# Shaping a minibinder against phosphoglycerate kinase

A tryptophan on a target helix offers its broad indole ring to this binding site, with other aromatic side chains, a lysine and a glycine-containing loop nearby. The target is phosphoglycerate kinase from Comamonadaceae, possibly a single domain of it, and the binder is a helical miniprotein of 70 residues. All structures here are computed, and effects on binding are estimated from them rather than measured.

Target sequence: MTLWLARHAKVMAEPGLCYGALELGSEPAATQVAASALAQELPLGIALRCSPRVRCRELAAALRSVRADLPEVVIDARLAEMDFGHWEGKRWSDIGKDAVDAWTADFWAHRFGGKQSVAEFMAGVSEAWKEHLQRQQDEVWITHAGVIRGCDLLRRGFRGPVQSHEWVGPEVPTGAWLRL

Starting binder: MSEELRERLIRKYRRLARKIERKMERGEASDEDEFILELYEDMERNPGLRERALTALSIVLFYLPGVEED

Here is the predicted structure of the unmutated complex.
């Protein structure tokens, strides 16, 4: 069985914006291109799950508009990106190096932006991953960079505190996907 | 992290840093470009911070829209 982990298309935002829980719309043309490309990959009638973020729901809707065989999307909050708390809507250059260094120095437990740690984020991702394995079927998840990275690590056997140097893997651009 | 992945990321980020340096020479670098270069310099010049710097670059670049290709 195969999991397609699709990342939402490019968002309509100023360059360098930090966003996780912040609701941002995606660029319509980029979303349509991503949907058309993903549609060529997916098995008939594949189960479809989606982050509650508007940028992910836009890709799910565009995908279903070109693939009438796809069932109704299941919204799963555990597929949402990490909540960056008070950094949401700030430019990364304004957040600055010291804040990022504080995060990487205590990667698992530090709540970047004061709201959610990697540990708390990964607890939700891990539960969604376990349920995927239990369903024993092909699925497509429309989601975010952090969830894709988390699932790749879980697939590779990471099962506890992940250090900053271990938070690496395939890079998935907006509008692209990873197959697990 | 495997040594192969680490070396590939270092080469990728070195190429990006060189692109940013050329943009700075032309007066075209954004604040975000300069921030990326700042993180890169830790990777190359501070051995005790190298692994965290790789993670910091990976995280920031993963969330930044349209890095370098556009």
């Amino acid at each position: 069985m195969t999991l397609w982990l699709a990342r939402h298309a490019k968002v309509m935002a100023e360059p360098g914006l930090c966003y996780g829980a912040l609701e941002l719309g995606s660029e319509p043309a980029a979303t349509q291109v991503a949907a058309s490309a993903l549609a060529q990959e997916l098995p008939l009638g594949i189960a479809l799950r989606c982050s509650p973020r508007v940028r992910c729901r836009e890709l799910a809707a565009a995908l279903r508009s070109v693939r009438a065989d796809l069932p109704e999307v299941v919204i799963d909050a555990r597929l949402a990106e990490m909540d960056f708390g008070h950094w949401e809507g700030k430019r990364w250059s304004d957040i600055g190096k010291d804040a990022v260094d504080a995060w990487t120095a205590d990667f698992w437990a530090h709540r970047f932006g004061g709201k959610q740690s990697v540990a708390e984020f990964m607890a939700g991702v891990s539960e969604a991953w376990k349920e995927h394995l239990q369903r024993q079927q092909d699925e497509v998840w429309i989601t975010h960079a952090g969830v894709i990275r988390g699932c790749d690590l879980l697939r590779r056997g990471f099962r506890g505190p992940v250090q900053s140097h271990e938070w690496v893997g395939p890079e998935v651009p907006t509008g692209a996907w990873l197959r697990l | 992290m495997s040594e192969e992945l680490r070396e590939r990321l270092i080469r990728k980020y070195r190429r990006l840093a060189r692109k940013i340096e050329r943009k700075m020479e032309r007066g075209e670098a954004s604040d975000e470009d300069e921030f990326i270069l700042e993180l890169y310099e830790d990777m190359e010049r501070n051995p005790g911070l190298r692994e965290r710097a790789l993670t910091a670059l990976s995280i920031v670049l993963f969330y930044l829209p349209g890095v370098e290709e556009d």

The tryptophan is target W92. Binder helix 2 runs past it toward target K97, while helix 3 lies against target F84, W103, F107 and W167. Each step mutates the reference, meaning the best design so far, and is compared with it.

## The surface around target W92

In the E32N/Y63W variant, predicted recognition of the target is about the same, so the starting design remains the reference. On helix 2, the shorter N32 loses the glutamate's hydrogen bonds to target S93. On helix 3, W63 keeps a hydrogen bond to target E81 and trades contact with target W92 for W103, G146 and W167. The mutations may each be harmless, or they may offset one another.

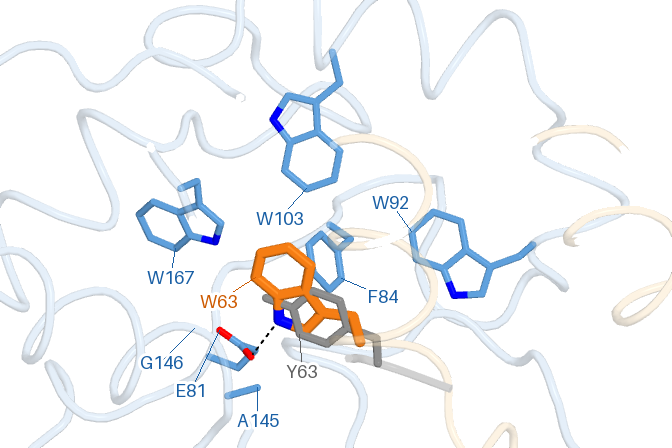
Binder Y63W, with the old side chain in gray, the new one in orange, and target residues including E81, F84, W92 and W103 in blue. Here and below, any dashes link polar atoms that lie close in one sampled model; the discussion ignores those that don't recur across predictions.

The F35Y/D42S variant is predicted to associate less readily than the reference and is dropped. Y35 adds a hydrogen bond to the backbone of target G96 but leaves target K97, and S42 cannot replace the aspartate's salt bridge to that lysine. Both helix 2 mutations loosen the hold on K97, a plausible cause of the decline.

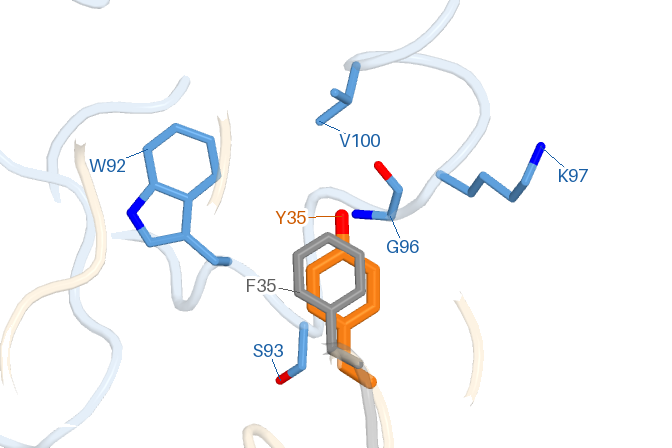
Binder F35Y beside target W92, S93, G96 and K97.

Next comes F35M/Y63F, which makes little difference to modelled binding and is not kept. M35 still covers target W92 and G96 and now reaches V100. F63, lacking the hydroxyl, gives up the hydrogen bond to target E81 but stays against F84 and W92. The ring may matter more here than its polar tip.

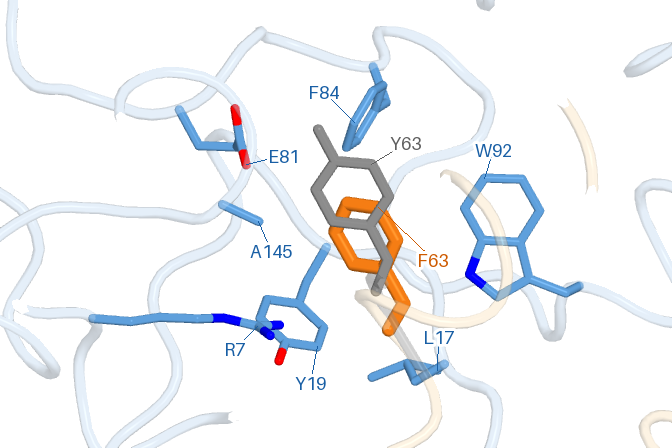
Binder Y63F among target Y19, E81, F84 and W92.

## The patches at target S93 and S164

The D31S/T55I variant shows improved predicted binding and becomes the reference. Where D31 on helix 2 only grazes target R91 and S93, serine hydrogen-bonds to both. On helix 3, I55 exchanges threonine's hydrogen bond to the target S164 backbone for broader packing across T104, S164 and H165. Binder I59 and F62 also gain contacts. Either mutation could be responsible.

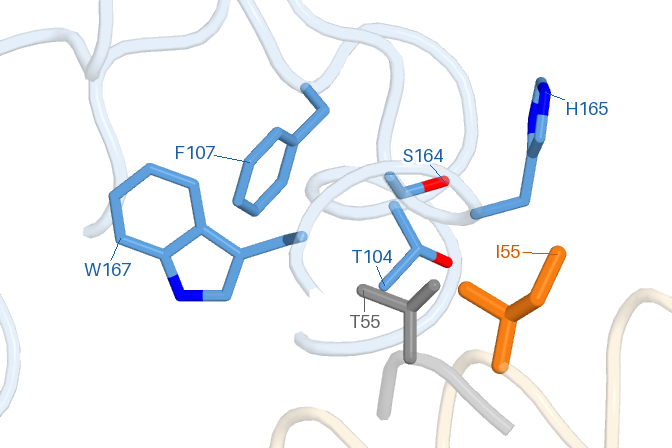
Binder T55I near target T104, S164 and H165.

The computed outcome of S31N/E32N/F35T/I55L is a greatly destabilized complex, and the reference stands. Binder positions 31 and 32 lose their hydrogen bonds, and the small T35 touches only target S93, whereas phenylalanine also covers W92, G96 and K97. The salt bridge from binder D42 disappears too. Since L55 retains target T104 and H165, the damage probably lies mainly along helix 2.

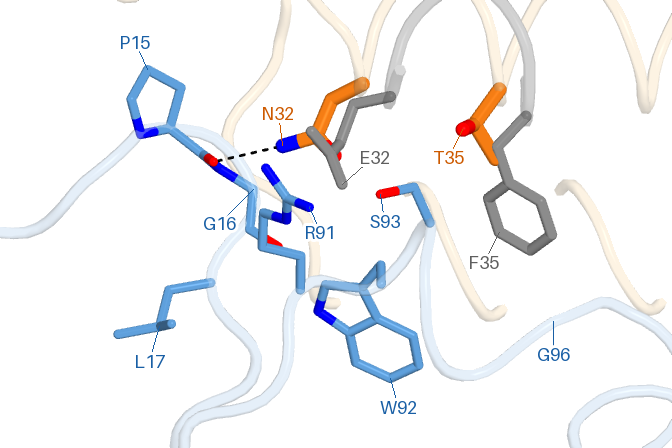
Binder E32N and F35T with target G16, W92, S93 and G96.

## The aromatic cluster and its rim

The L39M/Y63R variant is expected to engage the target far less strongly than the reference and is discarded. M39 on helix 2 rests against target K97 just as leucine does. R63 forms a salt bridge with target E81 and stays beside F84 and W92, but loses W103. The ion pair may not repay the cost of taking a charge out of water and placing it among aromatic rings.

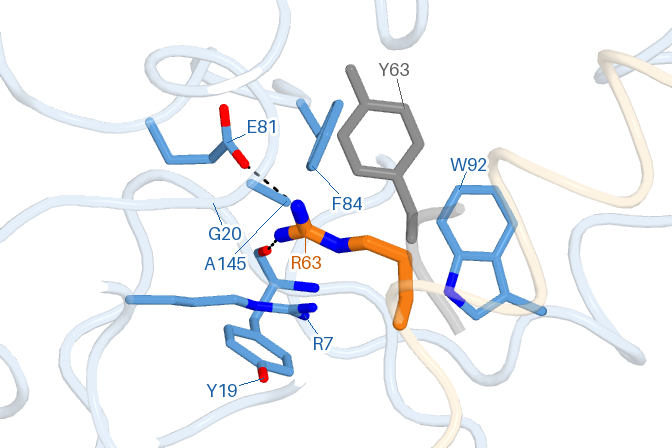
Binder Y63R among target E81, F84 and W92.

In the S31W/E32H/F35L/F62Q variant, modelled recognition is poorer, and nothing carries forward. The bulky W31 finds no lasting partner and H32 only brushes target S93, so the hydrogen bonds from both positions vanish. L35 keeps most of phenylalanine's contacts. On helix 3, Q62 replaces ring packing over target A145, G146, R149 and W167 with hydrogen bonds to R149 and W167. The individual costs cannot be separated.

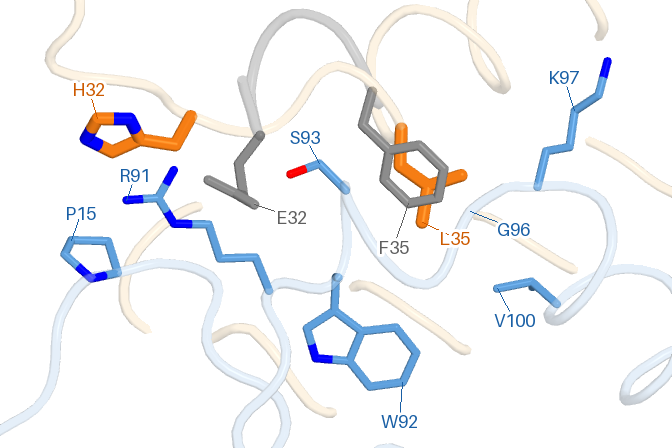
Binder F35L and E32H near target W92, S93, G96 and K97.

The L39E/I59W variant is predicted to associate far less readily and is rejected. It cannot be placed reliably on the target, so there are no new contacts to interpret. In the reference, L39 leans on target K97, and I59 sits among target W103, T104, F107 and W167. An indole may be too large for that space, though E39 could also contribute.

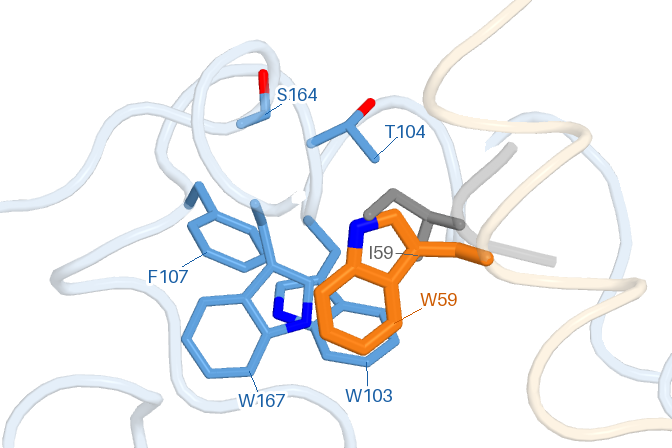
Binder I59W with target W103, T104, F107 and W167.

## The edges at target G16, D101 and H165

Consider E32D/L49R/R52K/I55T, which leaves predicted binding about level and the reference in place. D32 trades hydrogen bonds with target S93 for one to the G16 backbone and a salt bridge with R91. On helix 3, R49 pairs with target D101 but approaches the positive K97, while binder K52 has no regular partner. T55 regains a hydrogen bond to target S164 and loses T104. Gains and losses appear to balance.

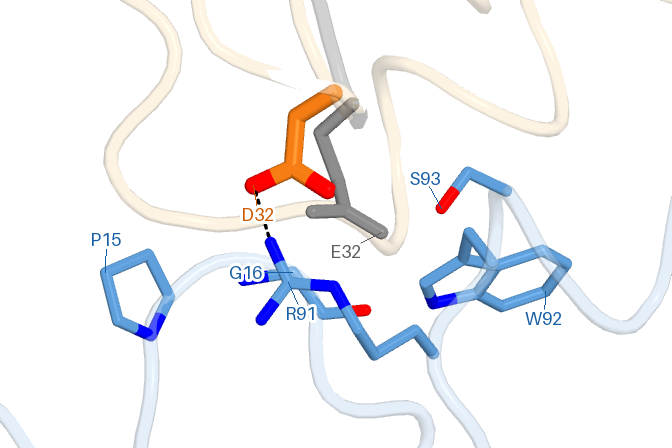
Binder E32D beside target G16, R91 and S93.

The E32N/D70E variant shows improved binding in the model and becomes the reference. N32 stays against target G16 without the glutamate's hydrogen bonds to S93, and the longer E70, at the binder's C terminus, just reaches target P15. Elsewhere, binder E38 gains a salt bridge with target K97. That may help, but the contacts of the mutated residues do not explain the gain.

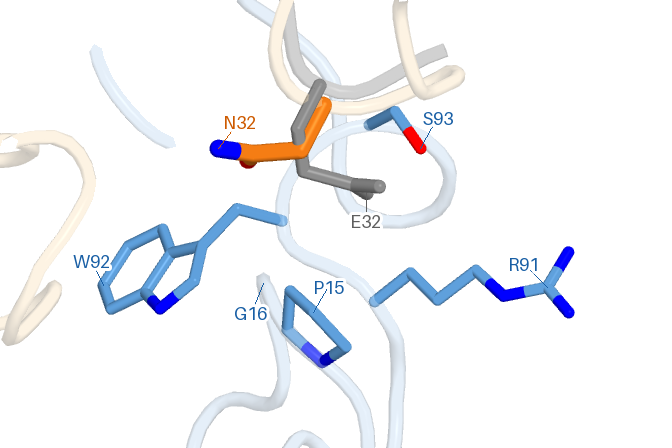
Binder E32N beside target P15, G16 and S93.

The predicted outcome of L5M/I55P/P65A/E69D is a less stable complex, so the variant is set aside. M5 on helix 1 loses leucine's contact with target V168, and P55 loses target T104. Proline also lacks a backbone amide hydrogen and may strain helix 3. Binder positions 65 and 69 are marginal to the interface before and after, while the E38 salt bridge disappears.

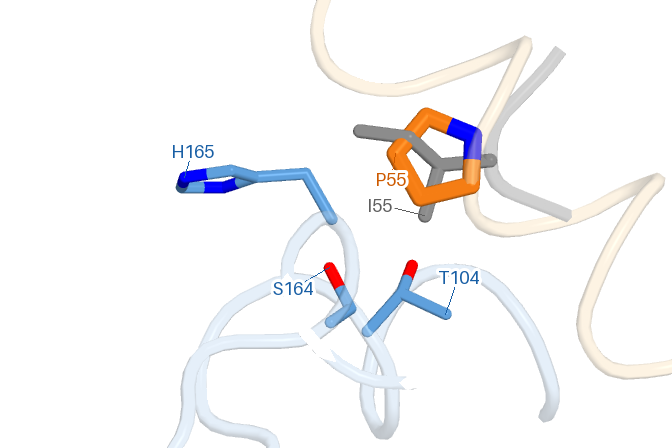
Binder I55P near target T104, S164 and H165.

The K12R/R52K/L64A/V67I variant is computed to engage the target more strongly and takes over as the reference. The conservative swaps preserve their contacts: R12 on helix 1 pairs with target E171, and K52 rests on target D101. In the loop after helix 3, the smaller A64 keeps target W92 but releases G16, which I67 on binder helix 4 now covers where valine does not. Binder N32 also gains a hydrogen bond to the target P15 backbone. A better fit around this target loop is a likely explanation, though no mutation is tested alone.

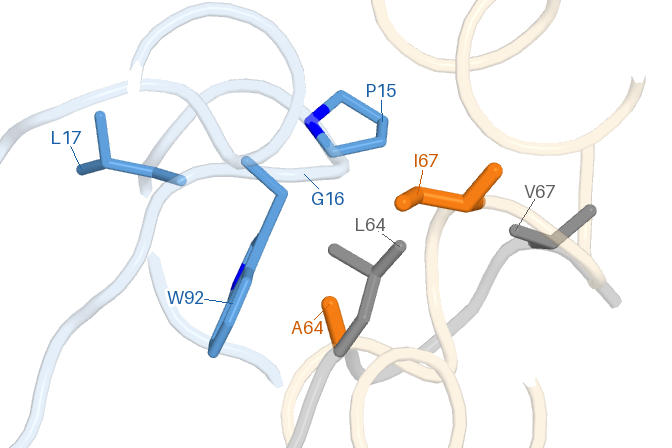
Binder L64A and V67I with target P15, G16, L17 and W92.

## The target stretch from R91 to D101

In the F35R/L39I variant, predicted recognition is much poorer, and the reference holds. R35 retains only target S93 from the phenylalanine's footprint, and the β-branched I39 no longer meets target K97. Binder N32 and E38 lose contacts as well. This face of helix 2 seems to need nonpolar bulk that a charged arginine supplies poorly.

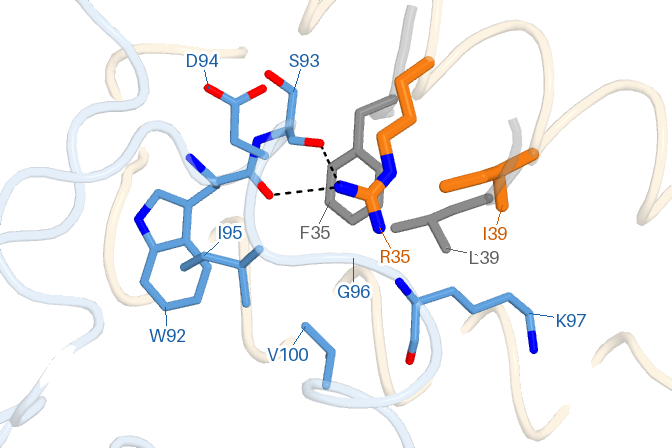
Binder F35R and L39I along target W92, S93, G96 and K97.

The M1N/F35Y/K52R/Y63M variant is expected to associate much less readily and is not retained. Y35 keeps the phenylalanine's contacts and hydrogen-bonds to the target G96 backbone. M63 holds only target F84, losing W92 and W103. R52 moves from target D101 to T104 and A105, and binder N1 gives up an already faint contact. Losing the ring at position 63 is a reasonable suspect, but the whole binder shifts on the target, which blurs the attribution.

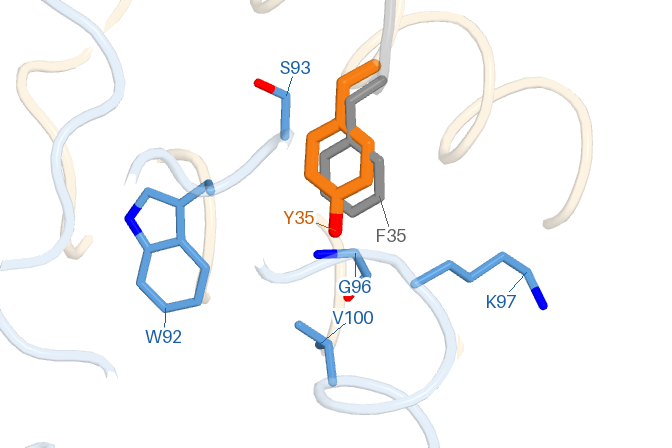
Binder F35Y with target W92, G96, K97 and V100.

Now take S31P/N32D, which scarcely changes computed binding and is not adopted. Proline removes the serine's hydrogen bond to target S93. D32 keeps the asparagine's hydrogen bonds to target W92 and S93, loses the one to P15, and adds a salt bridge with R91. The new ion pair may compensate for the losses.

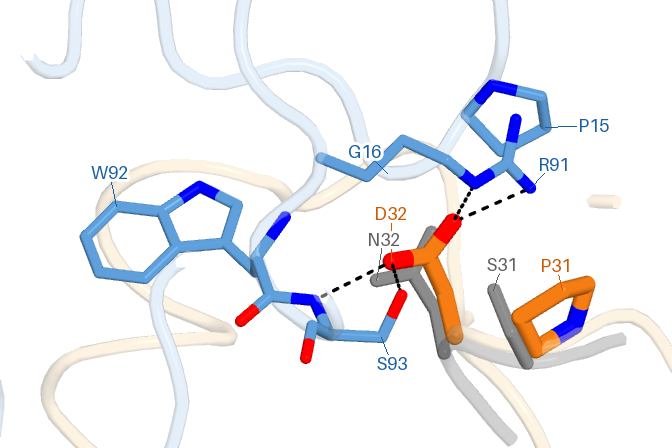
Binder N32D and S31P near target G16, R91, W92 and S93.

The E51S/K52E variant shows reduced predicted binding and is dropped. Binder position 51 on helix 3 stays clear of the target with either side chain. E52 loses the lysine's contact with target D101, plausibly through repulsion between carboxylates, and binder N32 loses its hydrogen bonds to the target backbone.

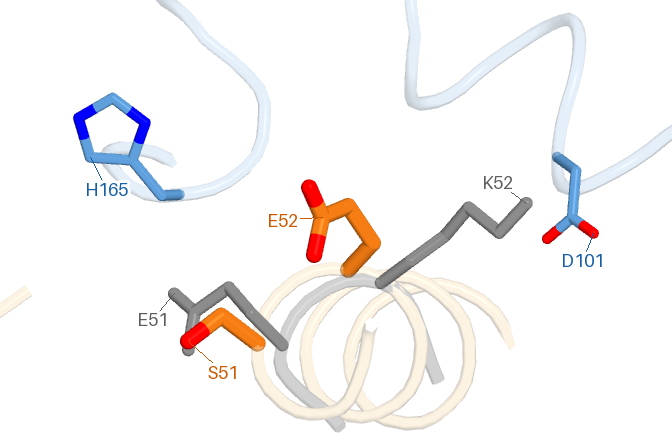
Binder K52E and E51S with target D101 and H165.

## The whole interface

The best design combines D31S/T55I, E32N/D70E and K12R/R52K/L64A/V67I. It is predicted to bind far better than the starting binder, and its interface is modelled with confidence.

Final binder: MSEELRERLIRRYRRLARKIERKMERGEASSNDEFILELYEDMERNPGLREKALIALSIVLFYAPGIEEE

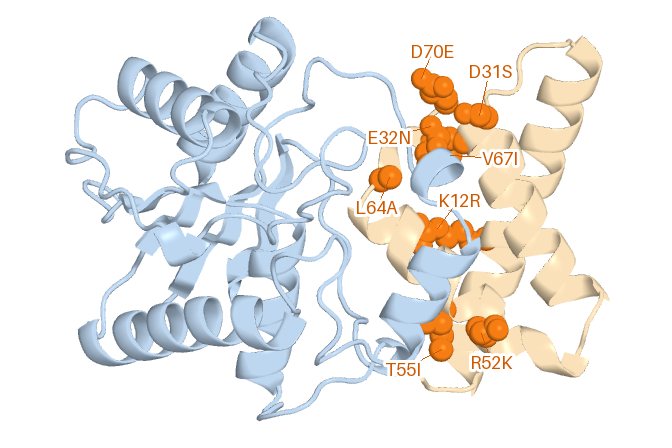
The final complex, with the target in pale blue, the binder in pale orange and the side chains that differ from the start as orange spheres.

The predictions favor a hydrophobic core, although every step combines mutations and so each preference is an inference. Binder position 35 suits a large nonpolar side chain over target W92, with phenylalanine retained and methionine tolerated. Position 63 suits an aromatic ring beside target F84, whether tyrosine, phenylalanine or tryptophan. Binder I55, I59 and F62 extend the packing across target T104, F107 and W167, and a small A64 paired with I67 fits around target W92 and G16.

At the rim, the models favor compact polar residues at binder positions 31 and 32 near target S93, though proline at 31 is tolerated alongside aspartate at 32. They also favor binder E38, L39 and D42 around target K97, and basic residues at positions 12 and 52 facing target E171 and D101. Changes to avoid, on these predictions, are a small or charged residue at 35, loss of the ring at 62 or 63, tryptophan at 59, proline at 55 and an acid at 52.